The surface that this minibinder covers on its target, an OmpA-like domain-containing protein from Alphaproteobacteria, is made up of a largely nonpolar helical face and an adjoining, more polar stretch of loops and helix.

Target sequence: MPLAGCAGLGLTDGQAPATPAEAAGFQPGSEEEFMLNAGRRIHFAEGSAAIDPEAEAILIRQAAWLNIYPQWLAKVQGHADDPGGEAANKRLSEQRAKAVFDKLVALGVDPQRLWFKGYGIERPETDCDPQDCARLSRQVTVNLRNEFDDSAPQFKRFGR

Starting binder, 64 residues: VSRIERIVLEVLEEYKKKYPAKDYKVTVRPVQLSSNRYIVFAIIRNKKGEVVKLIPMLVILKKQ

Predicted starting complex, target first:
Amino acid sequence: MPLAGCAGLGLTDGQAPATPAEAAGFQPGSEEEFMLNAGRRIHFAEGSAAIDPEAEAILIRQAAWLNIYPQWLAKVQGHADDPGGEAANKRLSEQRAKAVFDKLVALGVDPQRLWFKGYGIERPETDCDPQDCARLSRQVTVNLRNEFDDSAPQFKRFGR
Amino acid sequence: VSRIERIVLEVLEEYKKKYPAKDYKVTVRPVQLSSNRYIVFAIIRNKKGEVVKLIPMLVILKKQ
């Protein structure tokens, strides 16, 4: 759709203020723009891998952004700091990562551009008040990449 | 009503014609990328509330 002119007298035609990414000088389609404008993190309730409405809103923005900038791959990394011990947290972090992966695919992102991995308790949030770190560690991060790593099923180890 | 709000309303009307309310719920949202750049996306949900289509559009407004 082309830019619409004013639909009549009295419409506000002013330019919106600069976004944080624009003010910082980050380029359109950059990883920094993704982090600031679409969002990189999805948070979860304790013991849950359910995508709530706030998480869905972020994922819709991420999927839309990823389809505007098709050069990016994305690694979906799951995390946990939940009751049940290390093995249970590993499983839960995988479930969270898979839920986000499946949702992005359902929203129209090509699955060949995505992969996921759960990290259990291995990568906790530490830049936080101690009473909040577990809650903040219950998350999935959608990380932009320009190539697959060895955790991806698409990764190829040609010969040697 | 700002220019981006006008565009959002126009996109909404176009997609409501394609996706009638008896079968779908259509919403259109802007995401600001810069002072004059937006992603406008149409979200098509079925009666169960599931997203069945997401159509992103890059909108660049002419600077004043």
């Amino acid at each position: 759709m082309p830019l619409a002119g004013c639909a009549g007298l009295g419409l506000t035609d002013g330019q919106a203020p600069a976004t944080p990414a624009e003010a910082a000088g980050f380029q359109p389609g950059s990883e920094e723009e993704f982090m600031l404008n679409a969002g990189r993190r999805i948070h979860f309730a304790e013991g849950s891998a359910a995508i709530d409405p706030e998480a869905e809103a972020i994922l819709i923005r991420q999927a839309a952004w990823l389809n505007i900038y098709p050069q990016w791959l994305a690694k979906v990394q799951g995390h946990a700091d939940d009751p049940g011990g290390e093995a249970a947290n590993k499983r839960l972090s995988e479930q969270r990562a898979k839920a986000v992966f499946d949702k992005l695919v359902a929203l129209g992102v090509d699955p060949q551009r995505l992969w996921f991995k759960g990290y259990g308790i291995e990568r906790p949030e530490t830049d936080c008040d101690p009473q909040d770190c577990a809650r903040l560690s219950r998350q999935v991060t959608v990380n932009l990449r320009n190539e697959f790593d060895d955790s991806a099923p698409q990764f190829k180890r040609f010969g040697r | 009503v700002s220019r981006i709000e006008r565009i959002v309303l126009e996109v909404l009307e176009e997609y409501k014609k394609k996706y009638p309310a008896k079968d779908y719920k259509v919403t259109v949202r802007p995401v600001q990328l810069s002072s004059n750049r937006y992603i406008v996306f149409a979200i098509i949900r079925n009666k169960k509330g599931e997203v069945v289509k997401l159509i992103p559009m890059l909108v660049i407004l002419k600077k004043q």

The binder lays three strands across this surface, and the loop between the first two reaches toward the target's N-terminal segment. All structures and binding outcomes described here are computed, not measured. Each variant is compared with the parent sequence, meaning the best design up to that point.

L33F alters a loop leucine that rests against target Glu33 and hydrogen-bonds through its backbone to target Thr19 and Asn37. The mutation is predicted to weaken binding. No reliable pose emerges, possibly because the rigid ring cannot fit without displacing that backbone.

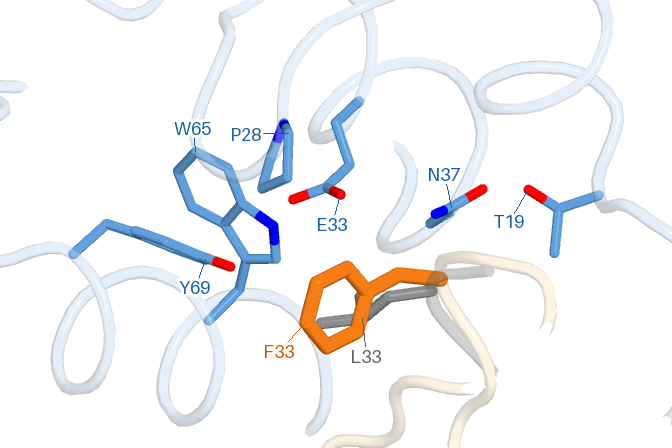
L33F overlaid on the parent pose near target Thr19, Glu33 and Asn37, with the old side chain gray, the new one orange and target residues blue. Dashes in these pictures mark polar contacts in a single prediction; the text counts only contacts that most of the models share.

S35A removes the hydroxyl from a serine in the same loop, which hydrogen-bonds to target Gln15 and Glu22. The variant scores below the parent sequence. Its placement is uncertain, which suggests that the hydroxyl helps to locate the loop.

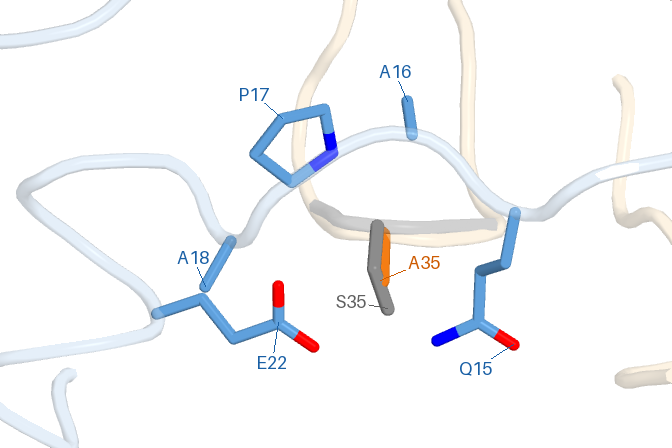
S35A overlaid on the parent pose beside target Gln15 and Glu22.

S35Y exchanges that serine, with its bonds to target Gln15 and Glu22, for tyrosine. The result is a predicted loss, again without a dependable pose. A hydroxyl at the far end of a ring probably cannot substitute for one close to the backbone.

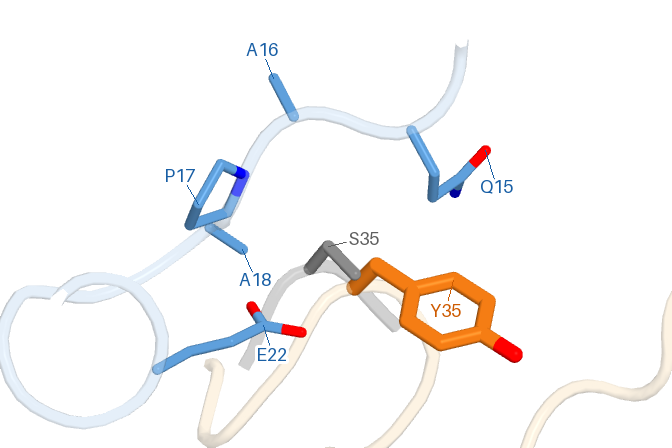
S35Y with target Gln15 to Ala18 and Glu22.

V31F enlarges a first-strand valine that touches target Arg61. It is expected to enhance affinity greatly and is carried forward. Phe31 retains the contact and also reaches target Asn37 and Ala38, apparently filling space that valine leaves empty.

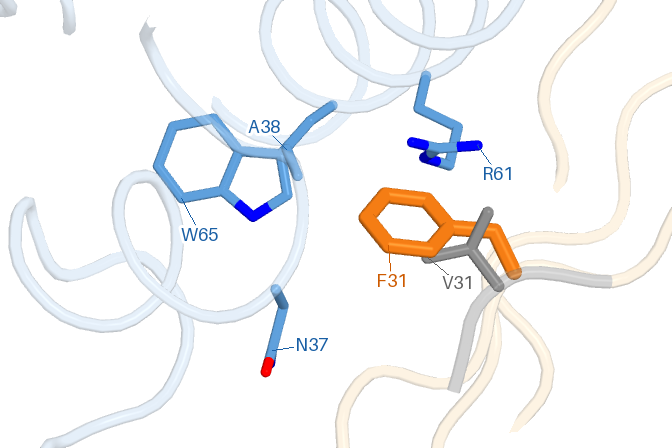
V31F among target Asn37, Ala38, Arg61 and Trp65.

In the new parent sequence, binder Ser35 bonds to target Glu22 through both side chain and backbone. With S35R, the modelled interface deteriorates. Arginine keeps the backbone bond and lies against target Ala18 and Glu22, but forms no salt bridge that might make up for the lost hydroxyl.

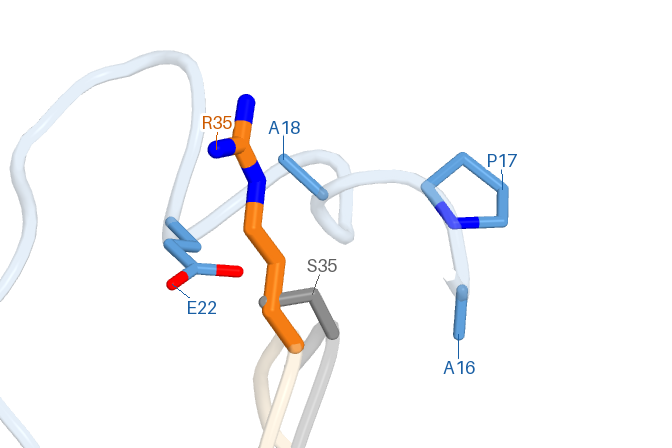
S35R beside target Ala18 and Glu22.

R37M replaces a second-strand arginine that leans on target Pro28, forms a salt bridge with target Glu33 and hydrogen-bonds to target Tyr69. A large predicted loss follows, and the binder cannot be placed with confidence. Methionine resembles the nonpolar stem of arginine, so the missing charged tip is the likely cause.

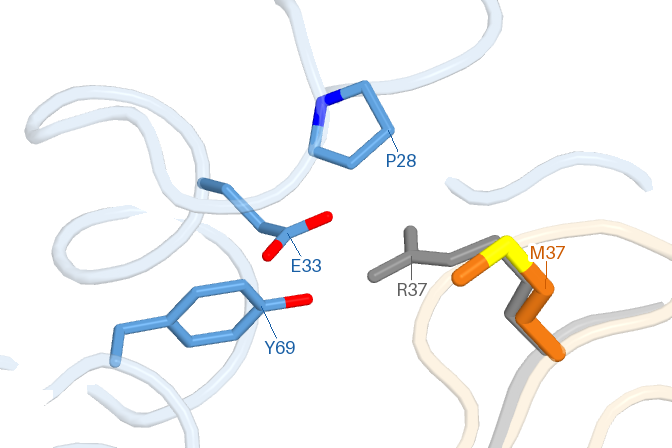
R37M overlaid on the parent pose with target Pro28, Glu33 and Tyr69.

S35V puts a branched, nonpolar residue in place of the serine bonded to target Glu22. This is expected to reduce affinity. Valine touches Glu22 and preserves only the backbone bond, while the pose shifts and binder Gln32 loses its hydrogen bond to the backbone of target Pro17. The serine thus seems to help align its neighbours as well.

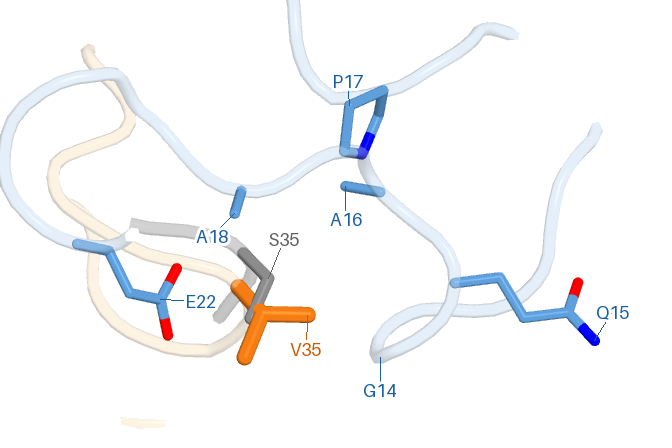
S35V with target Gly14 to Ala18 and Glu22.

L58I substitutes an isomer for the third-strand leucine that contacts target Ile68. The variant scores below the parent sequence. Isoleucine meets the same residue, so the contacts do not explain the difference.

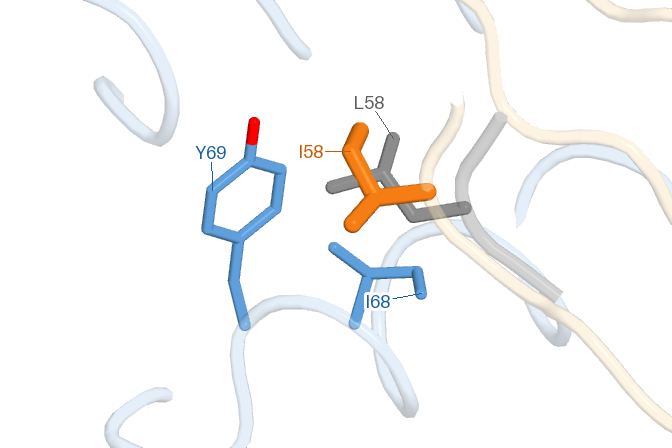
L58I next to target Ile68 and Tyr69.

Near the binder's N terminus, S2R changes a serine that only grazes target Asp13. Binding is predicted to weaken. Despite its complementary charge, the arginine finds no lasting partner on the target, and the cause of the loss is unclear.

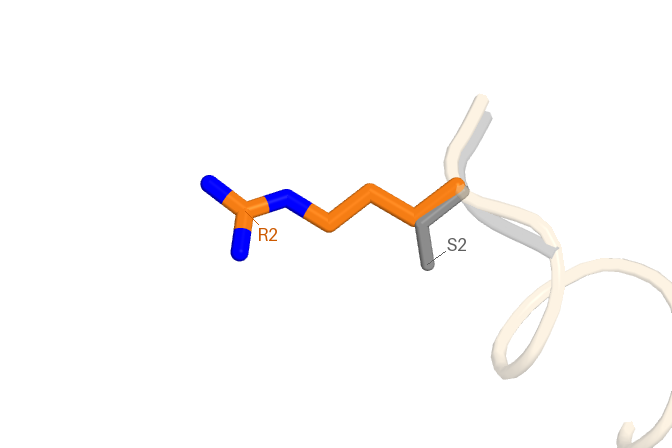
S2R, with the parent binder overlaid on the variant's pose and no target residue near enough to draw.

I39W introduces tryptophan where a second-strand isoleucine nestles against target Ala64, Trp65 and Ile68. The modelled interface deteriorates sharply, leaving no well-defined pose. Although the patch is nonpolar, the gap between strand and helix is probably too narrow for an indole.

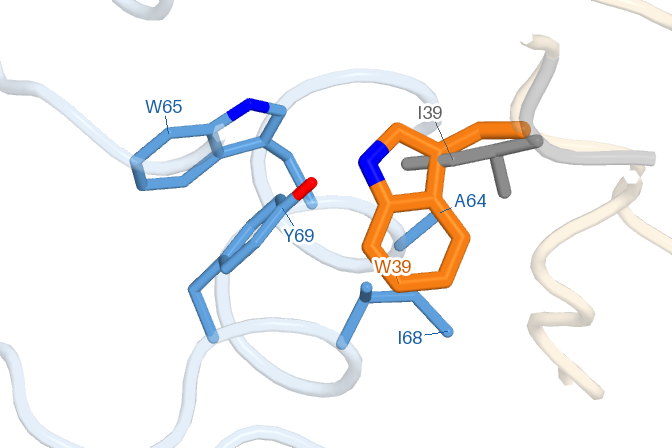
I39W overlaid on the parent pose against target Ala64, Trp65 and Ile68.

R37Y places tyrosine at the site of the arginine that engages target Pro28, Glu33 and Tyr69. It scores far below the parent sequence and yields no trustworthy pose. Tyrosine can donate a hydrogen bond but, like methionine, is uncharged, which points to the importance of the salt bridge.

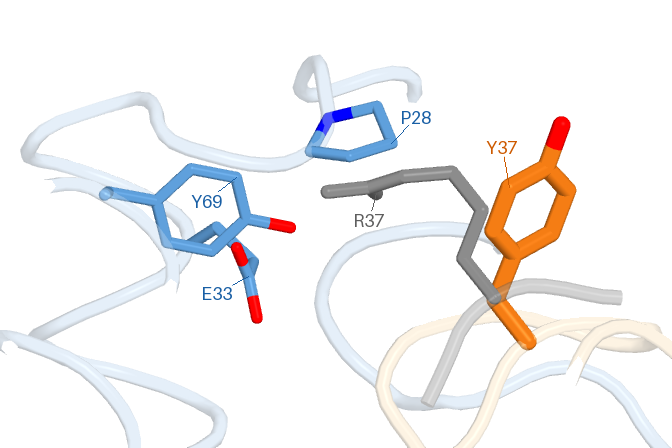
R37Y with target Pro28, Glu33 and Tyr69.

Further along the second strand, R45M replaces the arginine paired with target Glu56. The mutation is expected to reduce affinity substantially. Methionine makes no persistent contact with the target, so this position appears to contribute through charge rather than bulk.

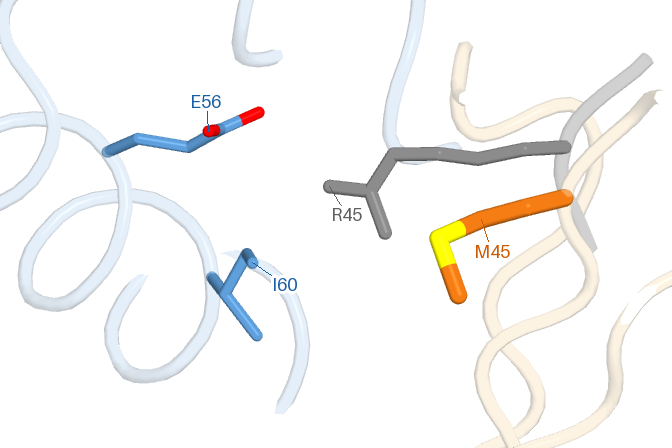
R45M near target Glu56 and Ile60.

I43W enlarges a second-strand isoleucine that sits against target Ile60. The predicted loss is large, and the binding geometry is left unresolved. As at binder position 39, tryptophan may hold the sheet away from the helix.

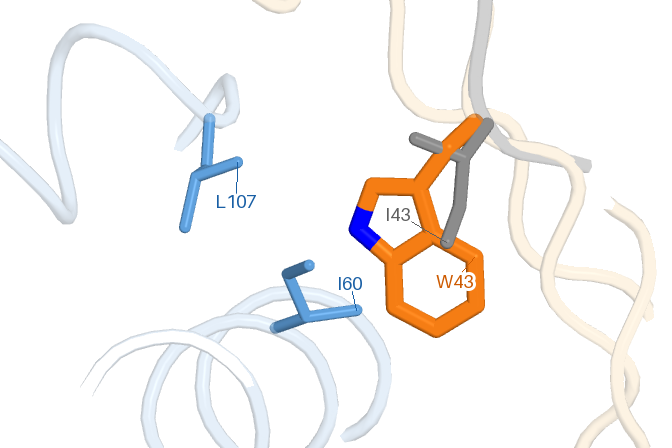
I43W overlaid on the parent pose near target Ile60 and Leu107.

F31K swaps the ring that contacts target Asn37, Ala38 and Arg61 for lysine. It is predicted to weaken binding markedly, and no reliable pose is found. Lysine gives up the broad nonpolar surface and would bring a positive charge close to Arg61, either of which could be responsible.

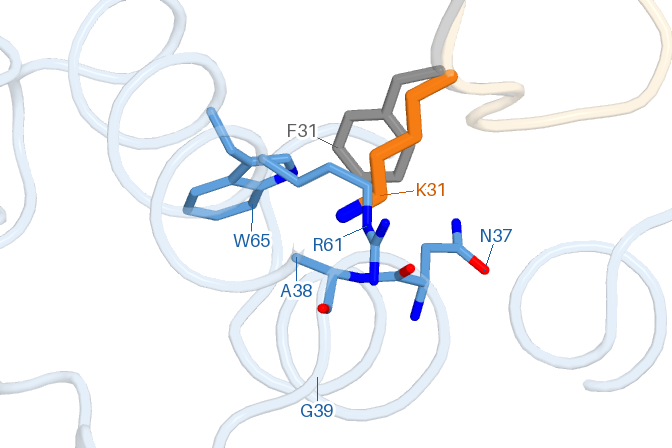
F31K overlaid on the parent pose among target Asn37, Ala38 and Arg61.

F41I converts a second-strand phenylalanine, which touches target Ile60 in the parent sequence, to isoleucine. The modelled interface improves greatly, and the mutation is kept alongside V31F. Ile41 contacts target Ala64 as well as Ile60. A compact, beta-branched side chain suits a strand and probably fits this helical face more closely than the ring does.

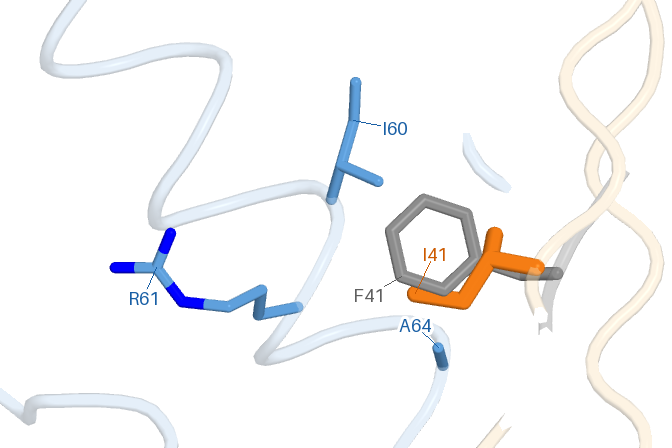
F41I facing target Ile60, Arg61 and Ala64.

S2Y replaces the serine near the binder's N terminus, which now lies against target Asp13. The variant scores far below the parent sequence, with no dependable pose. Tyrosine and arginine are both much larger than serine, which may matter here, but so peripheral a contact does not account for the size of the loss.

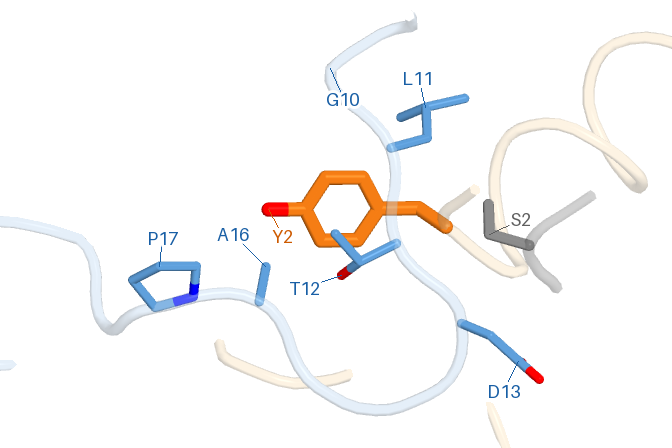
S2Y overlaid on the parent pose near target Gly10 to Asp13.

R29E reverses the charge of a first-strand arginine that has no stable contact with the target. The outcome is a predicted gain, and the mutation is retained. Glu29 forms a salt bridge with target Arg61, which seems to outweigh the loss of contact between binder Leu54 and target Ala64. Relief of repulsion between the two arginines may also contribute.

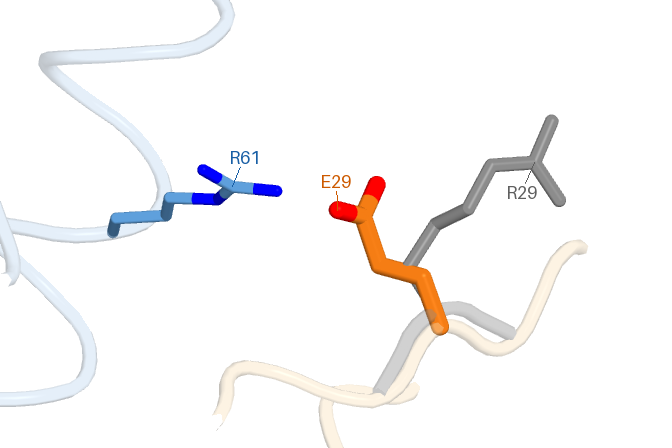
R29E beside target Arg61.

The best design overall is R29E+V31F+F41I, which scores far above the starting binder and has a confidently predicted interface.

Final sequence: VSRIERIVLEVLEEYKKKYPAKDYKVTVEPFQLSSNRYIVIAIIRNKKGEVVKLIPMLVILKKQ

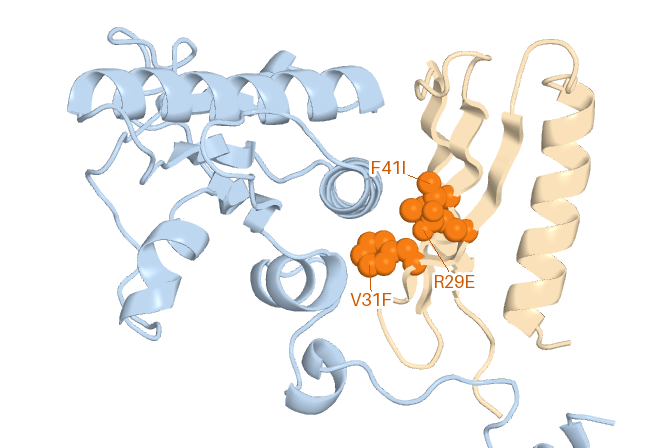
The final complex, with the target pale blue, the binder pale orange and the side chains of R29E+V31F+F41I as orange spheres.

For this target, the predictions favor a sheet that presents medium-sized aliphatic side chains to the helical face formed by target Ile60, Ala64, Trp65 and Ile68. Isoleucines at binder positions 39, 41 and 43 make up this core, supported by Leu54, Pro56 and Leu58, where leucine is preferred to isoleucine. An aromatic ring is favored at binder position 31, where it can span from target Asn37 and Ala38 to Arg61 and Trp65.

Around the core, the predictions favor matched charges, with binder Glu29 facing target Arg61, binder Arg37 facing target Glu33 and binder Arg45 facing target Glu56. The binder's loop fares best with leucine at position 33 and a small hydrogen-bonding serine at position 35, next to target Glu22. The changes to avoid in the binder are aromatic residues at positions 33, 39, 41 and 43, positive charge at 29 or 31, neutral replacements for Arg37 or Arg45, loss of Ser35, and large side chains at position 2.